# Mutating a nanobody against a Parabacteroides winged helix-turn-helix regulator

## The starting complex

The starting design is a 117-residue nanobody modelled against a winged helix-turn-helix transcriptional regulator from Parabacteroides. Nothing here was tested in the laboratory: all structures and effects on binding are computed.

Target sequence: MNDSELRDKDVDAVRYLGKRYIKFPWAIINRMLDANQRERRLGFVHMVLFVSSNFMDGKSVVNGKVNVCDTGEFVSTYEDLAALLDLSTSTLRRCVQELREAGLVDIDRASDASRFHVNGYEAFMRGTETGTFPQNSPGKNHHSAEKLKEEELRRFGDQKPRTDLLD

Starting nanobody: EVQLVESGGGLVQPGGSLRLSCVGSGRIDIIRTMGWYRQAPGQEPEFLARIYRSGRIDYADSVKGRFTISRDLAKSTVYLQMDYLKPEDTAVYYCNALILGPEGHAWGQGTQVTVSS

Co-folded model of the target and the binder:
């Protein structure tokens, strides 16, 4: 690409935007833009769960405990998830229940945390029109994440800070 | 990969002040909060303060009024001003970021603060 193809304002905009992107469902974007506030909130909760889900099978460390965190799963406390969304924990629990009742999210118990399953995640990410590499491209971030999880466990062991104490 | 590096710890007398700094680097675009925790020997870690992307701030009751969190967005840096320090504030202080993605958190290496005469 030669310099005549980029305007100064495009260079500044790209510096702000960065180069990273994600594959993401339009259905969730549309909900985040709904005229109804309750629908928008459900869309934002669903979005954070989707973008925070592991893209391959693995593990997660929460409060010093190692948990299974496979494809389409996110392990977190409700307090951390509420903080990601800037919601109260009671509002978040209601939103999660509504998503669960709609069949969009399932939840099971993890060690001192919840494991959220984003239903349809793997099937959506395997959809190929948008240029993803679902089953054949384990990300470099997987190795970095495991190194960070190992360092976190080494530093804190079972006594990591409890984020659920914010309230 | 979010990297956090703390500085500013040290030895201070009771009633004194310290200012901690934490510089973030790498994937700073996925950071939703930056904040501080501490852990004293033999105790569970304790949340102290956090600043949200919006600028909203939360403090733990134990430090409200004595500790002040602030940030410099241009430097990707968060600060913890600690005033009227007491011996019970002695701990390792950790910078923390709540991040989008399956890791959930990023942590600094910790900086020791010791309050004694």
């Amino acid at each position: 690409m030669n310099d005549s193809e980029l305007r100064d304002k495009d260079v500044d905009a790209v510096r702000y935007l960065g180069k990273r992107y994600i594959k993401f469902p339009w259905a969730i974007i549309n909900r985040m833009l709904d005229a109804n506030q309750r629908e928008r909130r459900l869309g934002f909760v669903h979005m954070v769960l989707f973008v925070s889900s592991n893209f391959m099978d693995g593990k997660s460390v929460v409060n010093g405990k190692v948990n299974v965190c496979d494809t389409g799963e996110f392990v977190s406390t409700y307090e951390d998830l509420a903080a990601l969304l800037d919601l109260s924990t009671s509002t978040l629990r209601r939103c999660v229940q509504e998503l669960r009742e709609a069949g969009l999210v399932d939840i099971d118990r993890a060690s001192d945390a919840s494991r959220f399953h984003v239903n349809g995640y793997e099937a959506f990410m395997r959809g190929t029109e948008t240029g993803t590499f679902p089953q054949n491209s384990p990300g470099k971030n997987h190795h970095s994440a495991e190194k960070l999880k190992e360092e976190e466990l080494r530093r804190f062991g079972d006594q990591k800070p409890r984020t659920d104490l914010l309230d | 990969e979010v990297q956090l590096v703390e500085s500013g710890g040290g030895l201070v007398q009771p009633g004194g002040s310290l200012r901690l700094s934490c510089v973030g680097s790498g994937r700073i675009d996925i950071i939703r909060t930056m904040g501080w925790y501490r852990q004293a020997p033999g105790q569970e870690p304790e949340f102290l303060a956090r600043i949200y992307r919006s600028g909203r701030i939360d403090y733990a009751d134990s430090v409200k009024g004595r500790f002040t969190i602030s940030r410099d967005l241009a430097k990707s840096t968060v600060y913890l001003q600690m005033d009227y320090l007491k011996p019970e504030d002695t701990a390792v202080y950790y910078c923390n970021a709540l991040i989008l993605g399956p890791e959930g958190h990023a942590w600094g290496q910790g900086t020791q603060v010791t309050v004694s005469s």

Numbering is sequential along each chain, not by an antibody scheme. The nanobody's three binding loops, CDR1 to CDR3, converge on the target's helical residues Asp80, Ala83 and Leu84 and the adjoining loop residue Asp86. CDR3 also reaches the target's Val48, Ser52 and Asn54, while the framework lies against its C-terminal tail. Each design below is compared with the parent, the best design up to that point.

## The loops around target Leu84

The first design is R32A/E103P. In CDR1, Arg32 rests on the target's Leu84 and hydrogen-bonds to its backbone; Glu103 in CDR3 has no steady partner. The design is predicted to bind worse. It cannot be placed reliably, and either the lost hydrogen bond or a proline-stiffened CDR3 could be responsible.

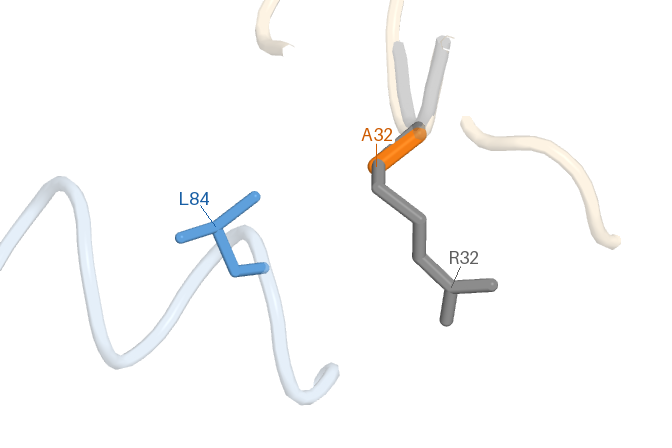
R32A near Leu84, overlaid on the parent's pose, with the old side chain gray, the new one orange and target residues blue. Only one of the repeated predictions is pictured each time, with dashes for its possible hydrogen bonds; a bond that most other predictions lack is treated as absent in the text.

R27D/R32L replaces Arg32 along with Arg27, which lies against the target's like-charged Arg20. The predicted effect is strongly negative. No dependable pose emerges, although an aspartate would seem the better match for Arg20.

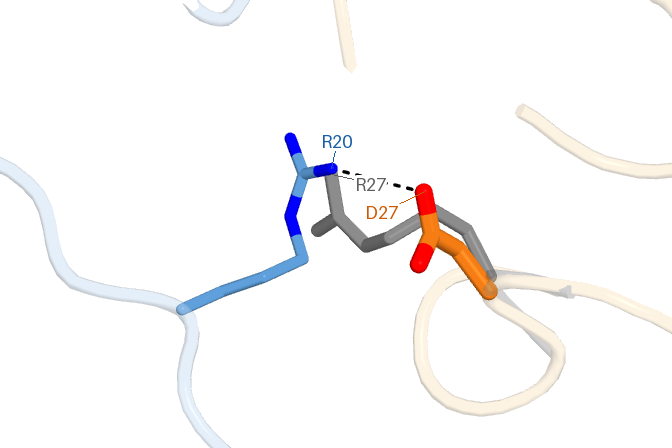
R27D with target Arg20.

R32A/G104S again removes the arginine on Leu84, this time adding a serine at CDR3's Gly104, which has no stable contact. Predicted binding is about unchanged. Ala32 still meets Leu84, Ser104 grazes the target's Ser76 and Asp80, and the binder's Arg56 settles against Asp86. The Arg32 hydrogen bond thus appears dispensable, casting suspicion on Pro103 in the first design.

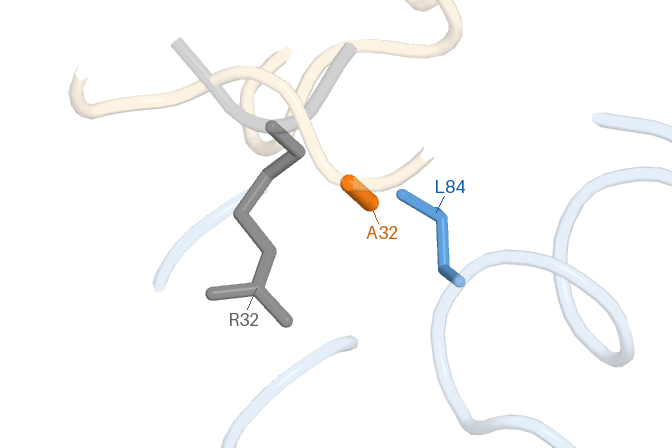
R32A with target Leu84.

R32A/Y52R pairs the same alanine with a mutation of Tyr52, a CDR2 residue lying on the target's Ala83. This design is predicted to bind far better and becomes the parent. Arg52 keeps the Ala83 contact, forms a salt bridge with Asp86 and hydrogen-bonds to the Leu87 backbone. The pose shifts: the binder's Thr33 and Arg50 reach Ala83, and Arg50 pairs with Asp80, while Arg27 leaves Arg20 and framework Trp107 leaves Phe156. Since R32A brought no gain in its other pairings, the likely driver is arginine's fit to this acidic patch.

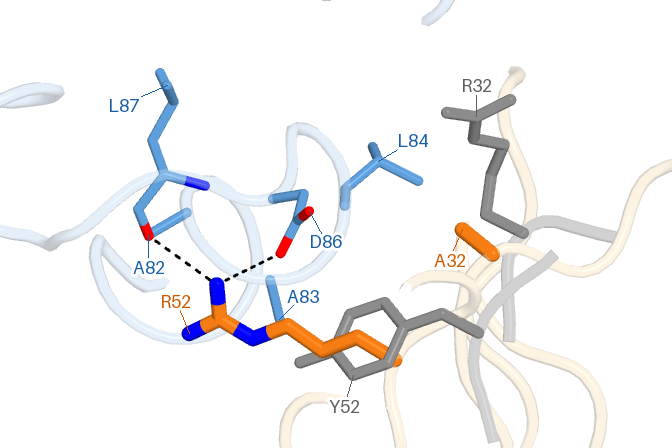
Y52R and R32A with target Ala83, Leu84, Asp86 and Leu87.

## CDR2 and the Asp80 to Leu87 stretch

R27S/R52Q changes Arg27, now without a steady partner, and Arg52, which engages the target's Ala83, Asp86 and Leu87. Binding is predicted to be far worse, and the complex is poorly defined. Glutamine can donate hydrogen bonds but lacks the charge for a salt bridge, a plausible cause.

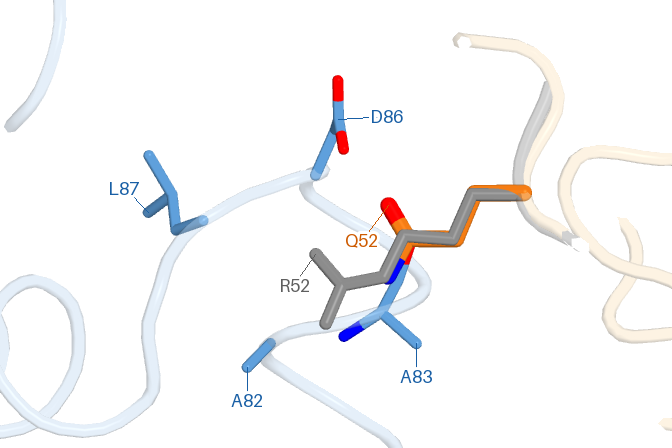
R52Q overlaid on the parent's pose, near target Ala83, Asp86 and Leu87.

In R50N/S54D, both mutations fall in CDR2, where Arg50 bridges to the target's Asp80 and Ser54 hydrogen-bonds to Asp86. The predicted effect is large and negative. The model finds no trustworthy placement, perhaps because the pair removes a positive charge near one aspartate and adds a negative charge near the other.

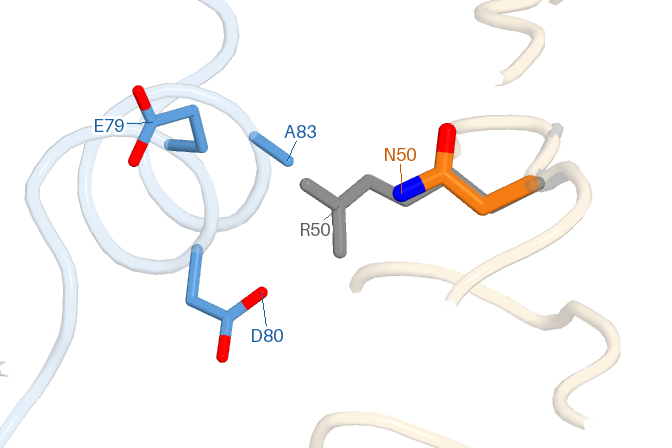
R50N overlaid on the parent's pose, near target Glu79, Asp80 and Ala83.

S54T/G101Q alters that same serine and CDR3's Gly101, which brushes the target's Val51 and Ser52. The design is predicted to bind much worse, with no settled pose. Threonine retains a hydroxyl, but its methyl group or the much larger glutamine may not fit.

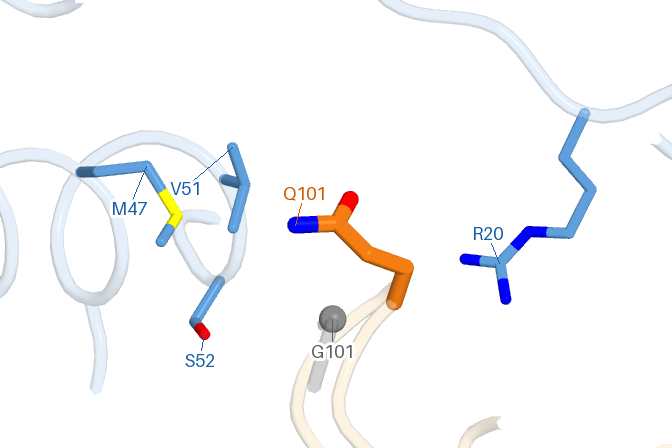
G101Q overlaid on the parent's pose, near target Val51 and Ser52.

A32L/D58Y enlarges Ala32, which sits on the target's Leu84, and CDR2's Asp58, which only skims Ala83. Predicted binding is far worse, and the binder's position is uncertain. Both Leu32 designs fare badly, so branching may suit this spot less than alanine or flexible arginine, though neither design isolates it.

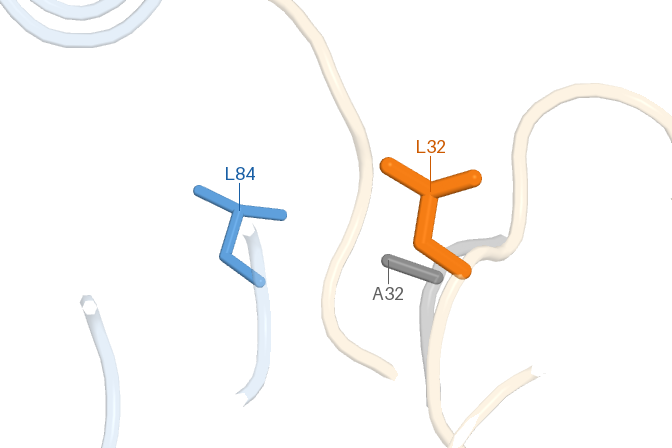
A32L overlaid on the parent's pose, near target Leu84.

R52L/I99L puts leucine in place of the arginine at Asp86 and of Ile99, a CDR3 residue in light contact with Leu84. The predicted effect is again strongly negative. Leu99 behaves much like isoleucine, whereas Leu52 touches Asp86 with no salt bridge or Leu87 hydrogen bond. The pose moves and Thr33 and Arg50 leave Ala83, suggesting that Arg52 helps seat its neighbors.

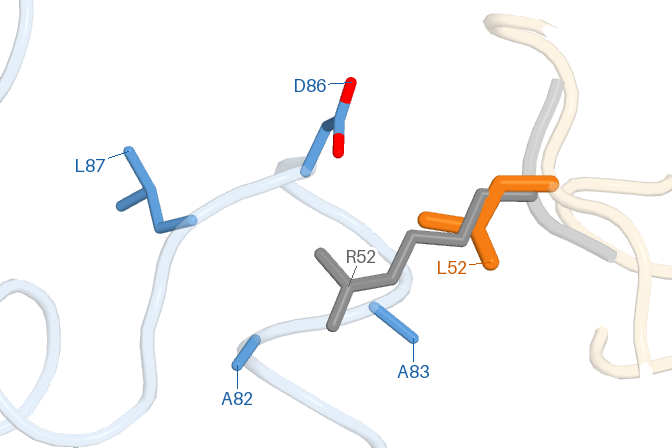
R52L with target Ala83, Asp86 and Leu87.

R52G/E103P removes the Arg52 side chain from Ala83, Asp86 and Leu87 and puts proline at the unengaged Glu103. This design is predicted to bind far worse. The pose shifts and neither new residue holds a contact. Losing arginine's interactions is the simplest explanation, though proline may contribute.

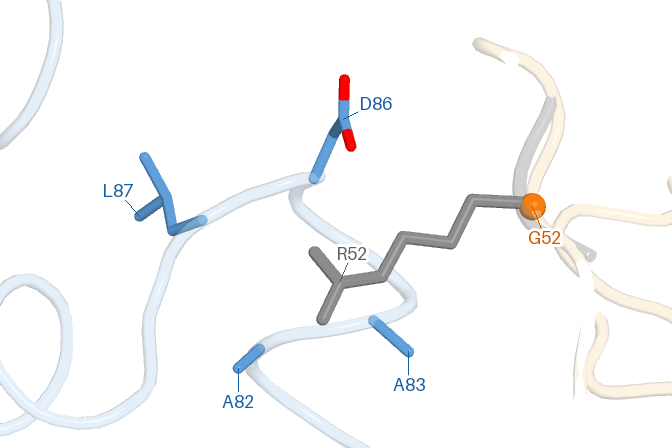
R52G with target Ala83, Asp86 and Leu87.

## CDR3 at Val48 to Ser52, with its CDR2 neighbors

R50L/L100R changes Arg50, the partner of the target's Asp80, and Leu100, which nestles against Val48 and Val51. Much worse binding is predicted, without a credible pose. Both mutations look mismatched: a hydrocarbon faces the aspartate and a charge faces the valines.

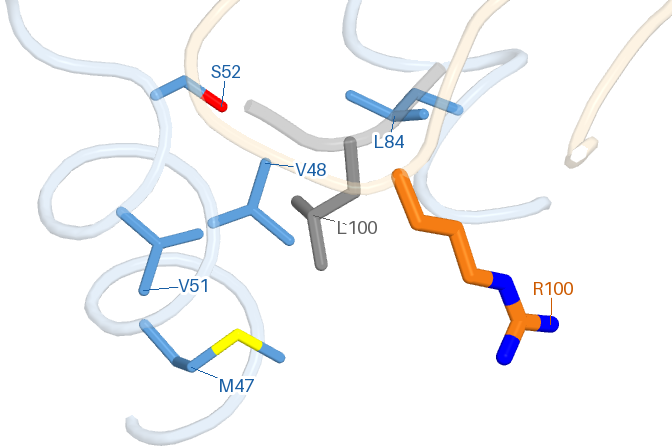
L100R overlaid on the parent's pose, near target Val48 and Val51.

D58A/G101H mutates two lightly engaged residues, Asp58 beside the target's Ala83 and Gly101 beside Val51 and Ser52. The predicted effect is strongly negative, and the binder cannot be placed with confidence. As with glutamine, histidine at 101 may crowd the target or distort the loop, although a role for Asp58 cannot be excluded.

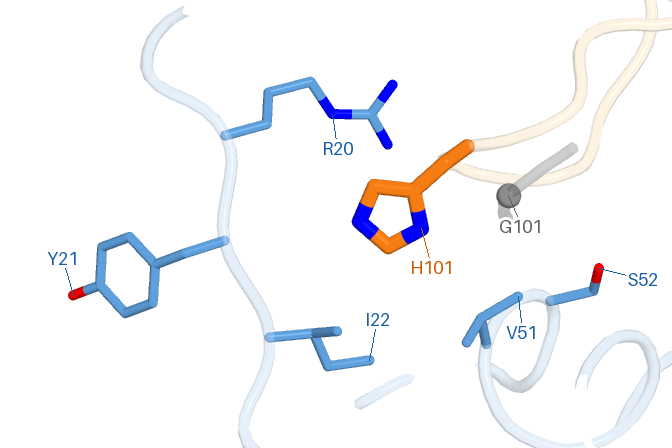
G101H overlaid on the parent's pose, near target Val51 and Ser52.

R52F/P102N replaces the arginine on Asp86 and CDR3's Pro102, which lies against the target's Ser52. The design is predicted to bind far worse. In a shifted pose, Asn102 hydrogen-bonds to the target's Asn54 and Ser60 and to the backbones of Ser52, Glu73 and Val75. Phe52 still touches Ala83 and Asp86, but the salt bridges from positions 50 and 52 are gone. The new hydrogen bonds apparently cannot compensate.

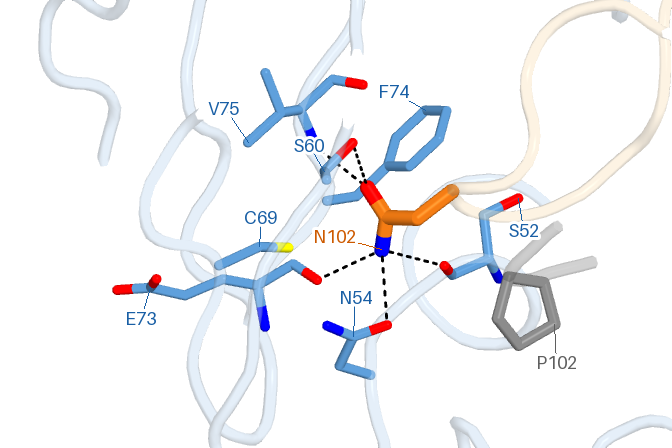
P102N with target Ser52, Asn54, Ser60, Glu73 and Val75.

## The surroundings of Asp80 and Asp86

E103D/H105F shortens the unengaged Glu103 and replaces His105, which hydrogen-bonds to the target's Asp80. The predicted effect is large and negative. The pose shifts, Asp103 finds no partner and Phe105 only grazes Asp80. Phenylalanine cannot donate that hydrogen bond, which probably contributes.

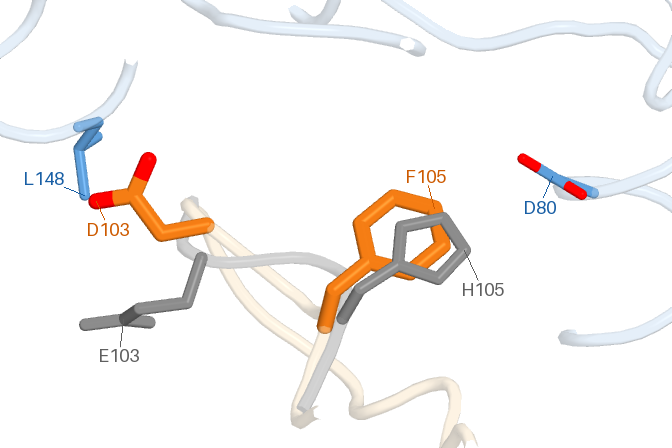
E103D and H105F near target Asp80 and Leu148, with the parent overlaid on the new pose.

T33W/S54Y introduces aromatic rings at Thr33, which contacts the target's Ala83, and at Ser54, which bonds to Asp86. Binding is predicted to be much worse, and no reliable complex forms in the model. These close-fitting sites may lack room for rings.

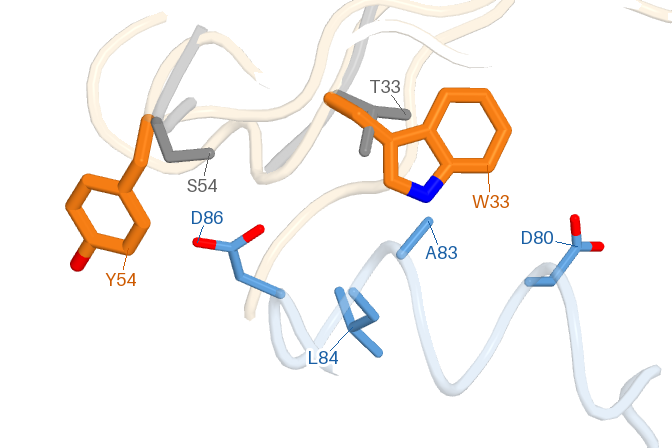
T33W and S54Y overlaid on the parent's pose, near target Ala83 and Asp86.

T33A/R52Y trims Thr33 on Ala83 and returns Arg52, the partner of Asp86, to tyrosine. This design is predicted to bind far worse, with an indeterminate pose. The result fits the value of arginine at 52, though the smaller residue at 33 may add to the loss.

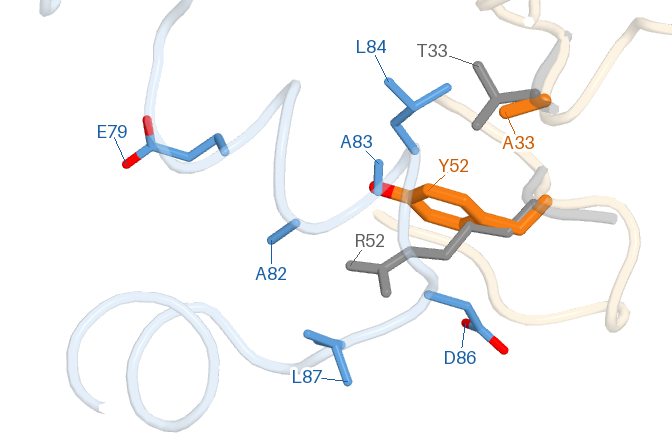
R52Y and T33A overlaid on the parent's pose, near target Ala83, Asp86 and Leu87.

R52D/R56E reverses the charge of Arg52, paired with the target's Asp86, and of Arg56, which now skims Asp86, Leu87 and Ser88. The predicted effect is strongly negative. No convincing pose remains, as might be expected if two new carboxylates repel Asp86.

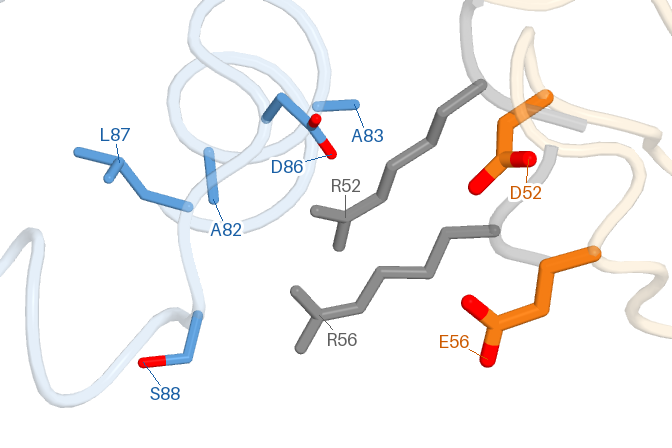
R52D and R56E with target Asp86, Leu87 and Ser88.

G104S/A106Q changes two CDR3 residues, Gly104 and Ala106, that have no steady target contact. The design is predicted to bind better and is carried forward. Ser104 brushes the target's Phe74, Gln106 stays free, and in a shifted pose the binder's Arg27 hydrogen-bonds to the Tyr16 backbone. These contacts do not clearly explain the gain, which may reflect loop shape and cannot be assigned to either mutation.

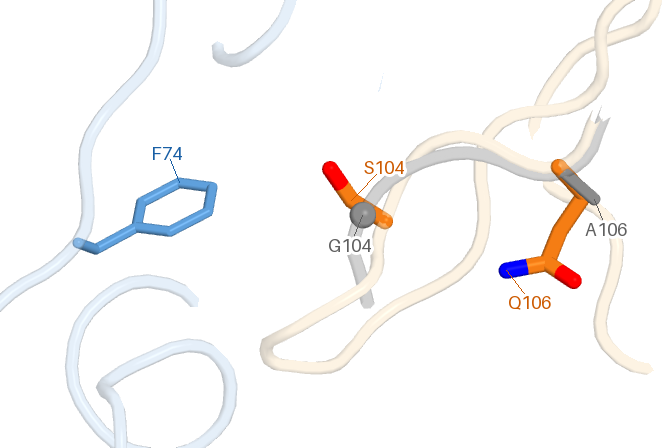
G104S and A106Q with target Phe74.

## The resulting complex

The best design overall carries R32A/Y52R/G104S/A106Q and is predicted to bind far better than the start, with a confidently modelled interface. Its framework now meets a different patch: Glu44 forms a salt bridge with the target's Lys65, though near the like-charged Asp112, and Pro45 rests on Asn63 and Gly64.

Final nanobody: EVQLVESGGGLVQPGGSLRLSCVGSGRIDIIATMGWYRQAPGQEPEFLARIRRSGRIDYADSVKGRFTISRDLAKSTVYLQMDYLKPEDTAVYYCNALILGPESHQWGQGTQVTVSS

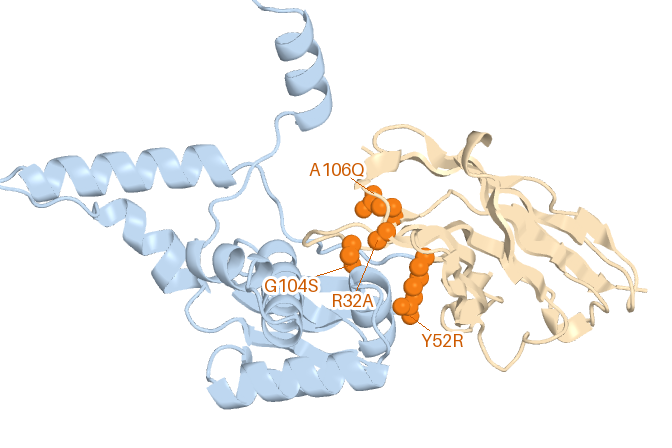
The whole final complex, with the target pale blue, the binder pale orange and side chains that differ from the start as orange spheres.

## What the target asks of a binder

The predictions favor positive charges and hydrogen-bond donors facing the target's two aspartates. Arg52 is the best-supported choice, reaching both Asp86 and the Leu87 backbone; every design that replaces it is predicted to bind far worse. Ser54 also bonds to Asp86, while Arg50 and His105 engage Asp80.

Between the aspartates, the models favor compact Ala32 and Thr33 against the target's Leu84 and Ala83, with Leu98 alongside. In CDR3, they favor hydrophobic Leu100 on Val48, and Gly101 and Pro102 close to the target's Ser52. Ser104 and Gln106 are favored together, probably indirectly.

The predictions argue against acidic residues facing Asp86, a charge at 100, leucine at 32, proline at 103 and bulky side chains at 33, 54 or 101. Because every design changes two residues at once, these single-position preferences remain inferences.